A binder for this site has to suit a mixed surface, largely helical, where greasy side chains lie among amides and charged groups. It must cover nonpolar patches without stranding polar atoms that give up their water. The target is a transposase IS200-like domain-containing protein from a Clostridiales bacterium.

Target sequence: MLKQRKNIRLRYFDYNSAGAYFVTFCTHNQDNILASFVGAIHESPEMILTDYGIIVDNIIKNLQYQNVSIPYYTVMPNHVHLVIIVNDNVVKNTRSIVSNVIGFIKMNASKQAHKIDENINVWQRGFYDHVIRDENDYISIVEYIQNNPLKWVLDKYYK

Starting binder, 64 residues: MRTLSISFNGRTGRYLLFVNYSPSPDDDDDDDDEPKKGYVEDVSKHDSLEEVLAAAREAYREMQ

A model of the two together, with the target as the first chain:
Amino acid sequence: MLKQRKNIRLRYFDYNSAGAYFVTFCTHNQDNILASFVGAIHESPEMILTDYGIIVDNIIKNLQYQNVSIPYYTVMPNHVHLVIIVNDNVVKNTRSIVSNVIGFIKMNASKQAHKIDENINVWQRGFYDHVIRDENDYISIVEYIQNNPLKWVLDKYYK
Amino acid sequence: MRTLSISFNGRTGRYLLFVNYSPSPDDDDDDDDEPKKGYVEDVSKHDSLEEVLAAAREAYREMQ
């Protein structure tokens, strides 16, 4: 069942003065530790988060980081996609803020994951980012994120 | 300020209790050396609703 569509817009967002980023980071060895799919393989299977995926989802959902918001994200079996908005009158180096936010999320997730399995190594080093240039770019990215679980087999991170 | 949240994993039938830290809204004009951050301080896994509710009550008492 398709969701009701909404106008996906960054109202009053100045793409020239604030940073908007599409970010992807991956699990260690791209192992499918965050989610699995259930249901018949020839139907539209449902993605269900593991305990590790629930931890990651809870961290992102409740993240409070000054001048940063994450309006859209998805937790996939071996990676996470986020839209990150850095919106502050005085922030000069928004890319370094993105790097710090991703590091903070990863560190928090690893710490909590170790309470379930003390030996787990959750994350691949680094992350991939794309500066969101305009409203059309933003809309395309958000649609990609929202449809990503349905297209997992076609995803470039599929394993 | 700390908050508690509970997530149910329908696949396993288990509950996760989260202790979340949120900066106070009244502290937003603190020192500009480093901004305050919200994060998850703790997670615990519980096998039943009764167990997770008992754990939440205990965690709430410790937050007082």
């Amino acid at each position: 069942m398709l969701k009701q569509r909404k106008n996906i817009r960054l109202r009053y967002f100045d793409y020239n003065s604030a940073g908007a980023y599409f970010v992807t980071f991956c699990t260690h060895n791209q192992d499918n530790i965050l989610a699995s799919f259930v249901g018949a393989i020839h139907e539209s299977p449902e993605m269900i988060l593991t305990d590790y995926g629930i931890i990651v989802d809870n961290i992102i959902k409740n993240l409070q980081y000054q001048n940063v918001s994450i309006p859209y994200y998805t937790v996939m079996p071996n990676h996470v996609h986020l839209v990150i908005i850095v919106n502050d009158n005085v922030v000069k180096n928004t890319r370094s803020i993105v790097s710090n936010v991703i590091g903070f999320i990863k560190m928090n997730a690893s710490k909590q994951a170790h309470k379930i399995d003390e030996n787990i190594n959750v994350w691949q080093r680094g992350f991939y980012d794309h500066v969101i240039r305009d409203e059309n770019d933003y809309i395309s990215i958000v649609e990609y994120i929202q449809n990503n679980p349905l297209k997992w087999v076609l995803d470039k991170y599929y394993k | 300020m700390r908050t508690l949240s509970i997530s149910f994993n329908g696949r396993t039938g288990r509950y996760l209790l989260f202790v979340n830290y949120s900066p106070s809204p009244d502290d937003d004009d603190d020192d500009d050396d480093e901004p305050k951050k919200g994060y998850v301080e703790d997670v615990s896994k519980h096998d039943s609703l009764e167990e997770v509710l008992a754990a939440a009550r205990e965690a709430y008492r410790e937050m007082q």

All structures and binding outcomes here are computed, not measured. Each candidate makes one or more swaps in the binder and is compared with the working design, the best so far.

## Candidate 1: position 41

Problem: The starting binder has no reliable modelled pose, so its contacts are unknown. What does E41→D, a shorter acid in the third strand, do?

Solution: Predicted affinity is essentially unchanged, and the pose remains uncertain. E41 stays.

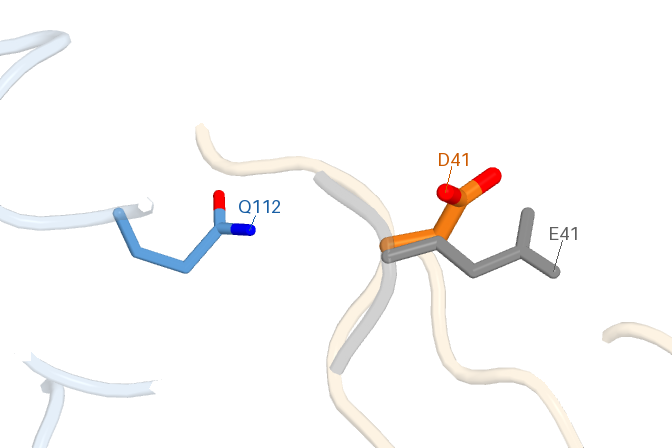
E41→D near target Q112, with the old side chain gray, the new one orange and target residues blue. Each close-up shows one of several predicted models, with close polar atoms joined by dashes; a bond that most other predictions lack is treated as absent in the text.

## Candidate 2: position 38

Problem: Loop residue G38 likewise has no known contacts. What follows from G38→S?

Solution: This candidate is predicted to bind far more tightly and becomes the working design. In a now well-defined pose, S38 hydrogen-bonds to the backbone of target N62 and Q64, rests against Q64 and pairs with it backbone to backbone. A small hydroxyl probably anchors the loop here.

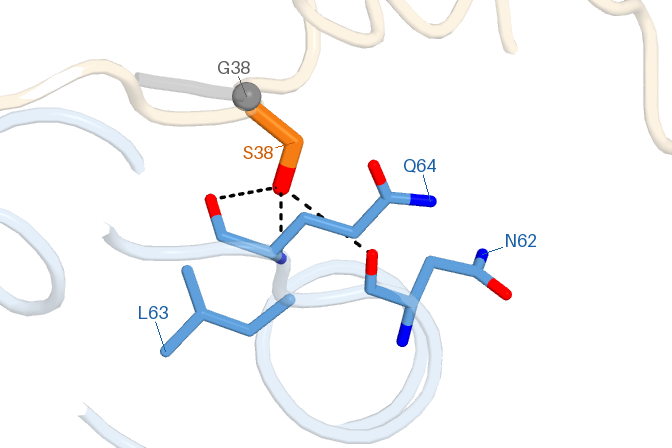
G38→S with target N62, L63 and Q64.

## Candidate 3: positions 20 and 38

Problem: N20, in the second strand, hydrogen-bonds to target N58, while S38 holds the target backbone. How do N20→H and S38→A fare together?

Solution: The pair is expected to reduce affinity sharply and is discarded. No dependable pose remains. Losing the serine hydroxyl is a plausible cause, but the histidine may contribute too.

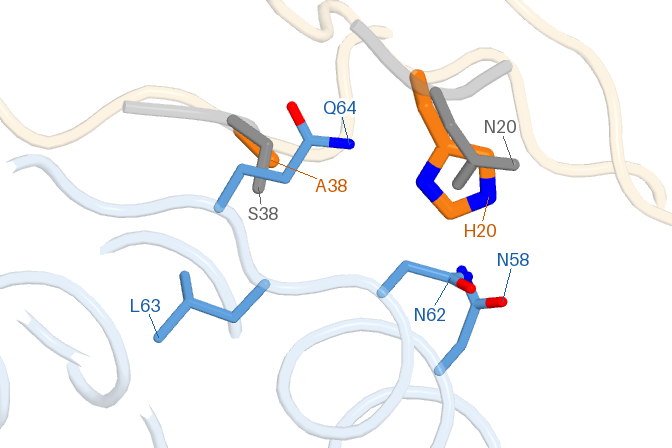
S38→A and N20→H overlaid on the earlier pose, with target N58, N62, L63 and Q64.

## Candidate 4: position 18

Problem: F18, in the second strand, lies against target I54, I55 and N58. What is the effect of F18→L?

Solution: Much weaker binding is predicted, with no settled pose, so F18 stays. Leucine is greasy too, but probably cannot cover the two isoleucines as the broad ring does.

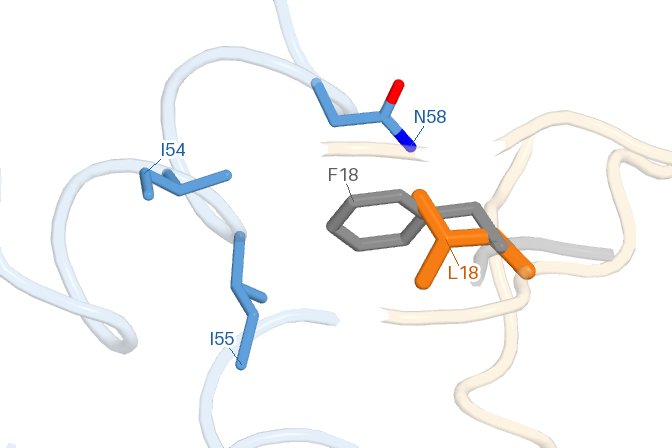
F18→L overlaid on the earlier pose, with target I54, I55 and N58.

## Candidate 5: positions 5 and 45

Problem: S5, in the first strand, hydrogen-bonds to target N58; K45, in the third, only grazes target D51 and I116. What do S5→E and K45→R do?

Solution: Together they are expected to enhance affinity, and both enter the working design. E5 hydrogen-bonds to target N58 and N62 and forms a salt bridge with K61. R45 bridges to target D51 and leans on I116. Both appear to meet opposite charges, though their shares of the gain are unresolved.

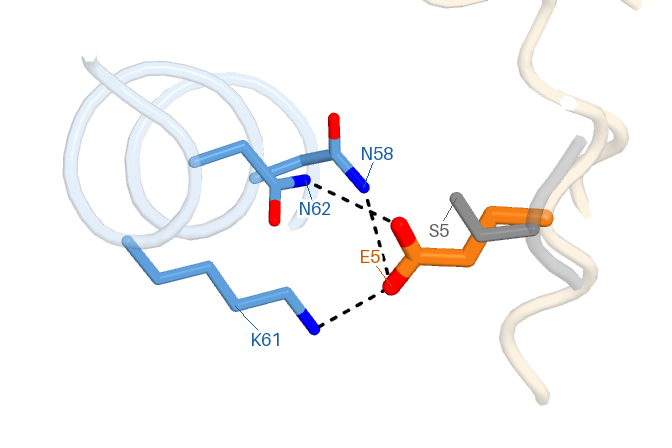
S5→E with target N58, K61 and N62.

## Candidate 6: position 11

Problem: Loop residue R11 hydrogen-bonds to target S36 and touches I48. How does R11→K compare?

Solution: Predicted binding is about the same, and R11 is retained. Lysine keeps the hydrogen bond without touching target I48, suggesting that this packing adds little.

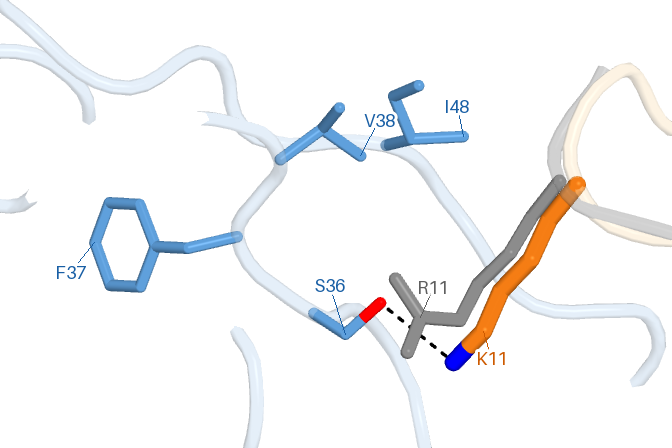
R11→K with target S36, F37, V38 and I48.

## Candidate 7: position 40

Problem: V40, in the third strand, nestles against target I59 and Q112, with backbone hydrogen bonds involving N108 and Q112. What happens with V40→E?

Solution: The swap is expected to reduce affinity greatly and is dropped. The pose becomes uncertain, perhaps because a charge is costly to bury beside target I59.

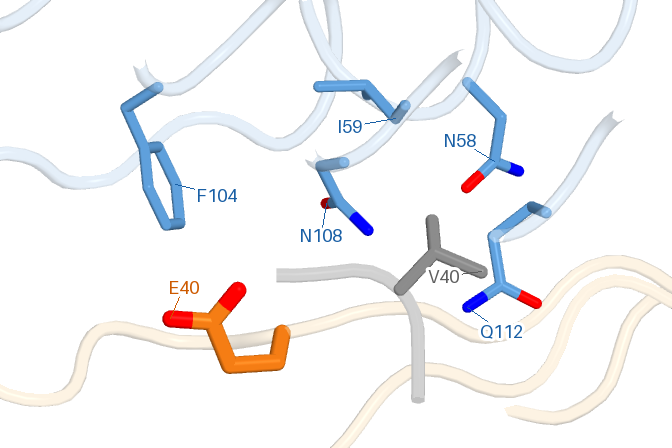
V40→E overlaid on the earlier pose, with target N58, I59, F104, N108 and Q112.

## Candidate 8: position 40 again

Problem: With V40 still against target I59 and Q112, what about V40→H?

Solution: This candidate is predicted to bind far more weakly and has no reliable pose. Histidine, like glutamate, is larger and more polar than valine, so the spot seems to suit a compact nonpolar group. V40 stays.

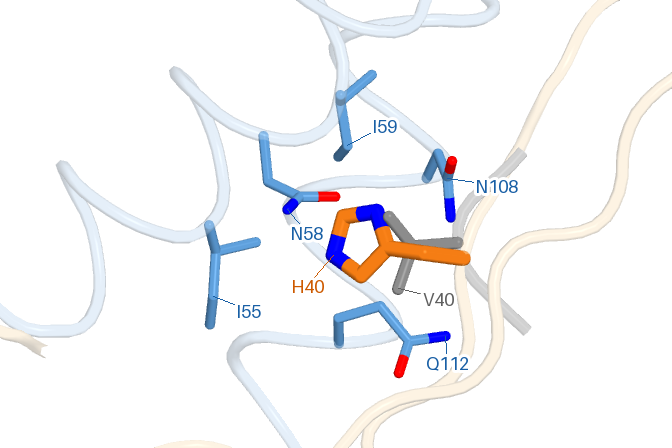
V40→H overlaid on the earlier pose, with target I55, N58, I59, N108 and Q112.

## Candidate 9: position 18 again

Problem: F18 covers target I54 and I55 and the neighbouring amide of N58. How does F18→N fare?

Solution: Expected affinity falls steeply, no clear pose survives, and F18 is kept. Asparagine and leucine differ in polarity but are both smaller than phenylalanine, which again points to the ring's surface.

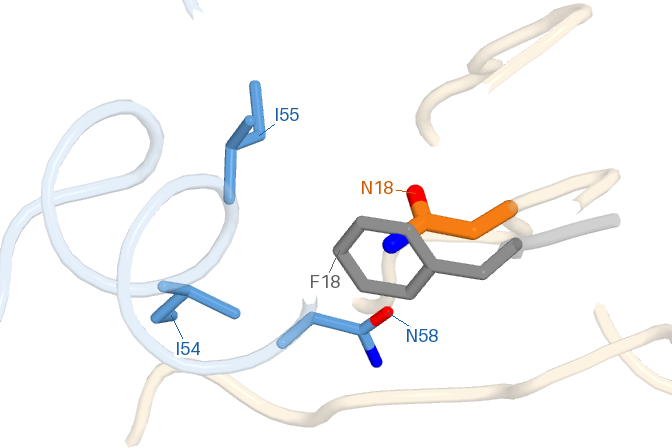
F18→N overlaid on the earlier pose, with target I54, I55 and N58.

## Candidate 10: positions 34 and 42

Problem: Loop residue E34 brushes target Q66, and third-strand D42 forms a salt bridge with target K115. What comes of E34→D with D42→P?

Solution: Far weaker binding is predicted, without a trustworthy pose, and neither swap is kept. Proline removes the charge and a backbone NH and may distort the strand, although E34→D cannot be cleared.

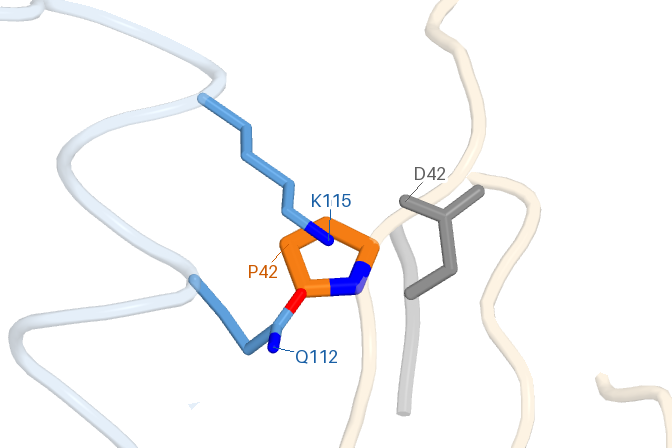
D42→P overlaid on the earlier pose, with target Q112 and K115.

## Candidate 11: position 41 again

Problem: E41 now makes a backbone hydrogen bond with target K115. What does E41→A do?

Solution: It is expected to reduce affinity severely, leaving the pose undefined, so E41 remains. The contacts do not explain this, since alanine has the same backbone atoms.

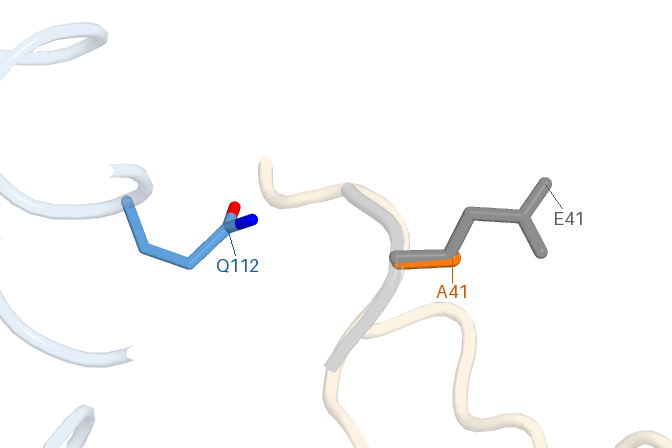
E41→A near target Q112.

## Candidate 12: position 8

Problem: F8, in the first strand, makes only glancing contact with target I54. What is the result of F8→R?

Solution: The binder is predicted to bind more tightly, and R8 joins the working design. Arginine also just skims target I54, so direct contacts do not account for the gain.

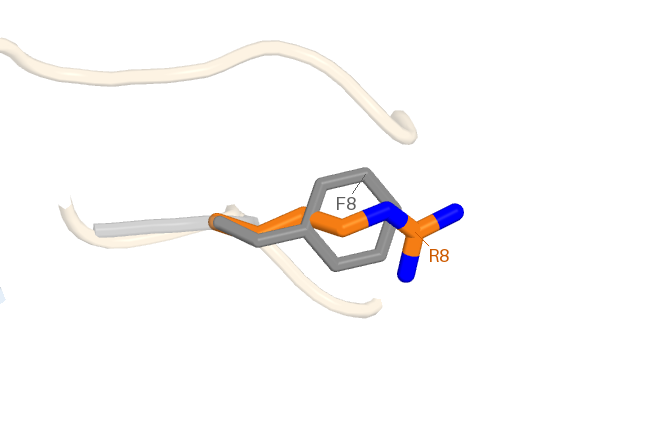
F8→R, with no target residue close enough to draw.

## Candidate 13: positions 5 and 38

Problem: E5 engages target N58, K61 and N62, and S38 grips the backbone of target N62 and Q64. What do the reversions E5→S and S38→G do?

Solution: They are expected to reduce affinity and are set aside. S5 keeps only target N58, and G38 only its backbone pairing with target Q64. Binder S22 gains a hydrogen bond to Q64, but P35 loses target Y65 and K36 loses its bonds to target Q66. The loop seems to loosen, though either swap could contribute.

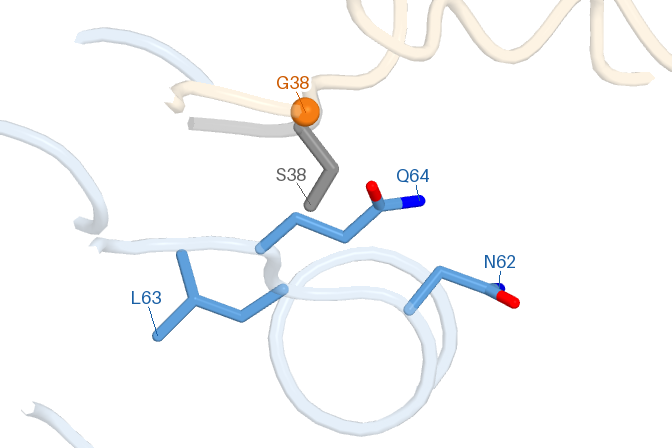
S38→G with target N62, L63 and Q64.

## Candidate 14: positions 8 and 36

Problem: R8 skims target I54, and loop residue K36 hydrogen-bonds through backbone atoms with target Q66. How do R8→W and K36→Y fare?

Solution: Weaker binding is predicted, so the working design stands. W8 hardly reaches target I54, while Y36 keeps the hydrogen bonds and adds packing on Q66. These contacts do not explain the loss or show which swap causes it.

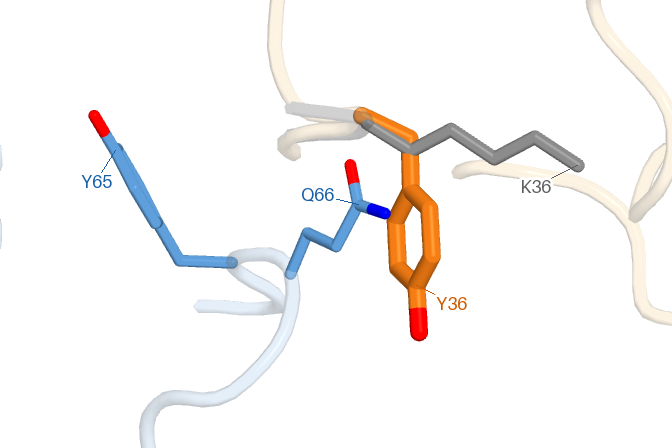
K36→Y with target Y65 and Q66.

## Candidate 15: positions 35 and 40

Problem: Loop residue P35 rests on target Y65 and Q66, and V40 on target I59 and Q112. What follows from P35→Y with V40→T?

Solution: The pair is expected to reduce affinity heavily, gives no firm pose and is dropped. Threonine brings a hydroxyl to a greasy spot, and tyrosine removes proline's rigidity; either could be responsible.

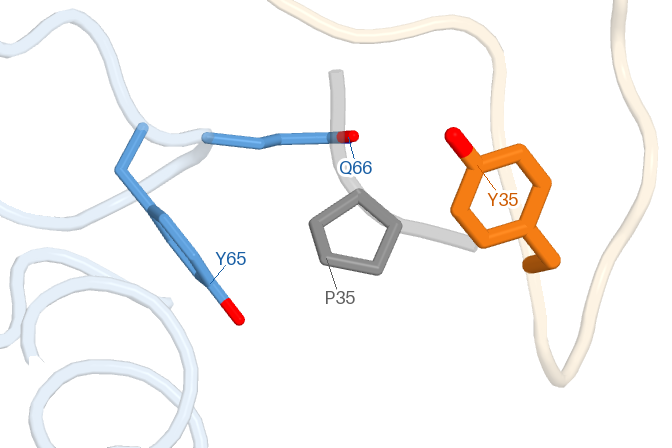
P35→Y overlaid on the earlier pose, with target Y65 and Q66.

## Candidate 16: position 38 again

Problem: S38 hydrogen-bonds to the backbone of target N62 and Q64. What is the effect of S38→V?

Solution: This candidate is predicted to bind much more weakly, so S38 stays. Valine still pairs with and touches target Q64, but the side-chain hydrogen bonds vanish, and binder K36 loses a bond to target Q66. The hydroxyl probably matters, and valine's branching may also crowd the loop.

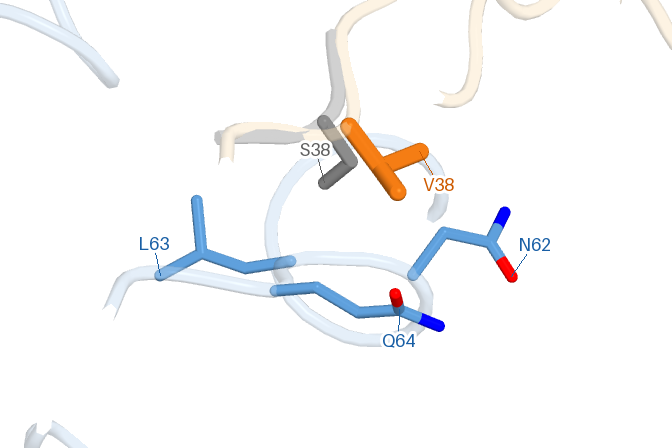
S38→V with target N62, L63 and Q64.

## Candidate 17: position 45

Problem: R45 forms a salt bridge with target D51 and lies on I116. What does R45→S do?

Solution: Expected affinity drops, and R45 is retained. Serine makes no lasting target contact, presumably being too short to reach either partner.

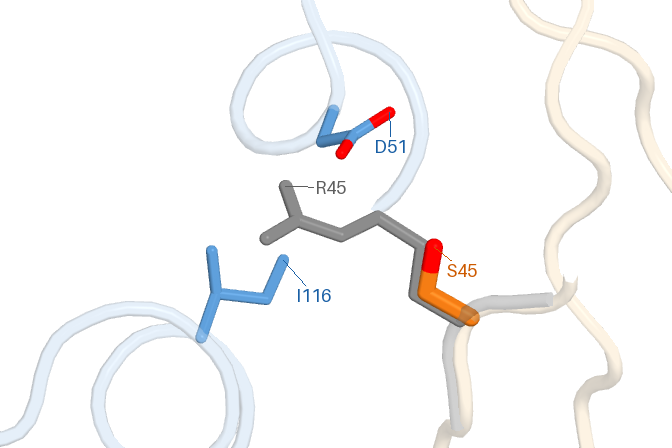
R45→S with target D51 and I116.

## Candidate 18: positions 36 and 45

Problem: K36 bonds through backbone atoms with target Q66, while R45 meets target D51 and I116. What comes of K36→R with R45→Y?

Solution: Far weaker binding is predicted, and both are discarded. R36 keeps its bonds; Y45 touches both partners but forms no salt bridge. Binder R14 now bridges to target D51, while R11 loses target S36, and E41 and V43 lose target K115. The missing charge at 45 may shift the interface, though the swaps are not separated.

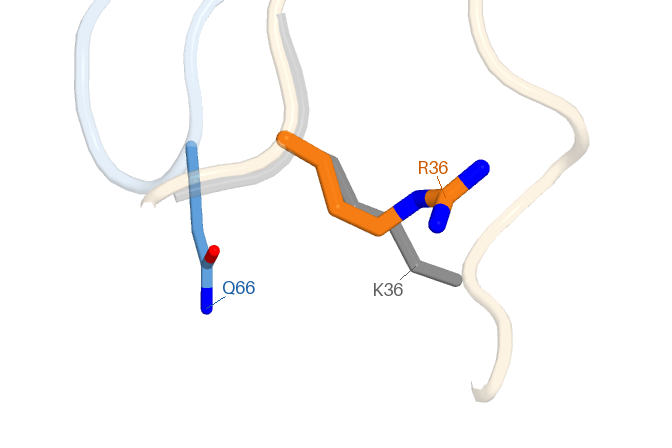
K36→R with target Q66.

## What this target wants

The best design is candidate 12, carrying G38→S, S5→E, K45→R and F8→R. It has a confident modelled interface and is predicted to bind far more tightly than the start.

Final binder: MRTLEISRNGRTGRYLLFVNYSPSPDDDDDDDDEPKKSYVEDVSRHDSLEEVLAAAREAYREMQ

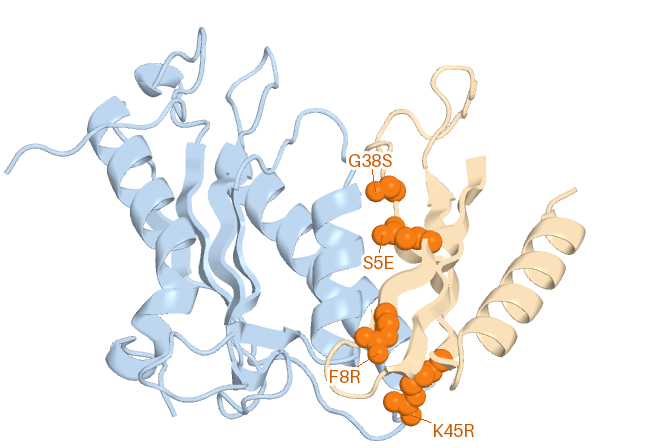
The final complex, with the target pale blue, the binder pale orange and side chains changed from the start as orange spheres.

The predictions favor a small hydroxyl at binder position 38, bonding to the backbone of target N62 and Q64. They also favor an aromatic ring at 18 over target I54 and I55, and a compact nonpolar side chain at 40 against target I59.

Around this core, they favor opposite charges: binder R45 with target D51 and, on evidence from paired swaps only, binder E5 with target K61 and D42 with target K115. Binder E41 and R8 are preferred for reasons the contacts leave open, while position 11 accepts arginine or lysine.

The swaps to avoid, by these predictions, are those that shrink 18, put larger polar groups at 40, remove the hydroxyl at 38, or strip the charge from 41 or 45.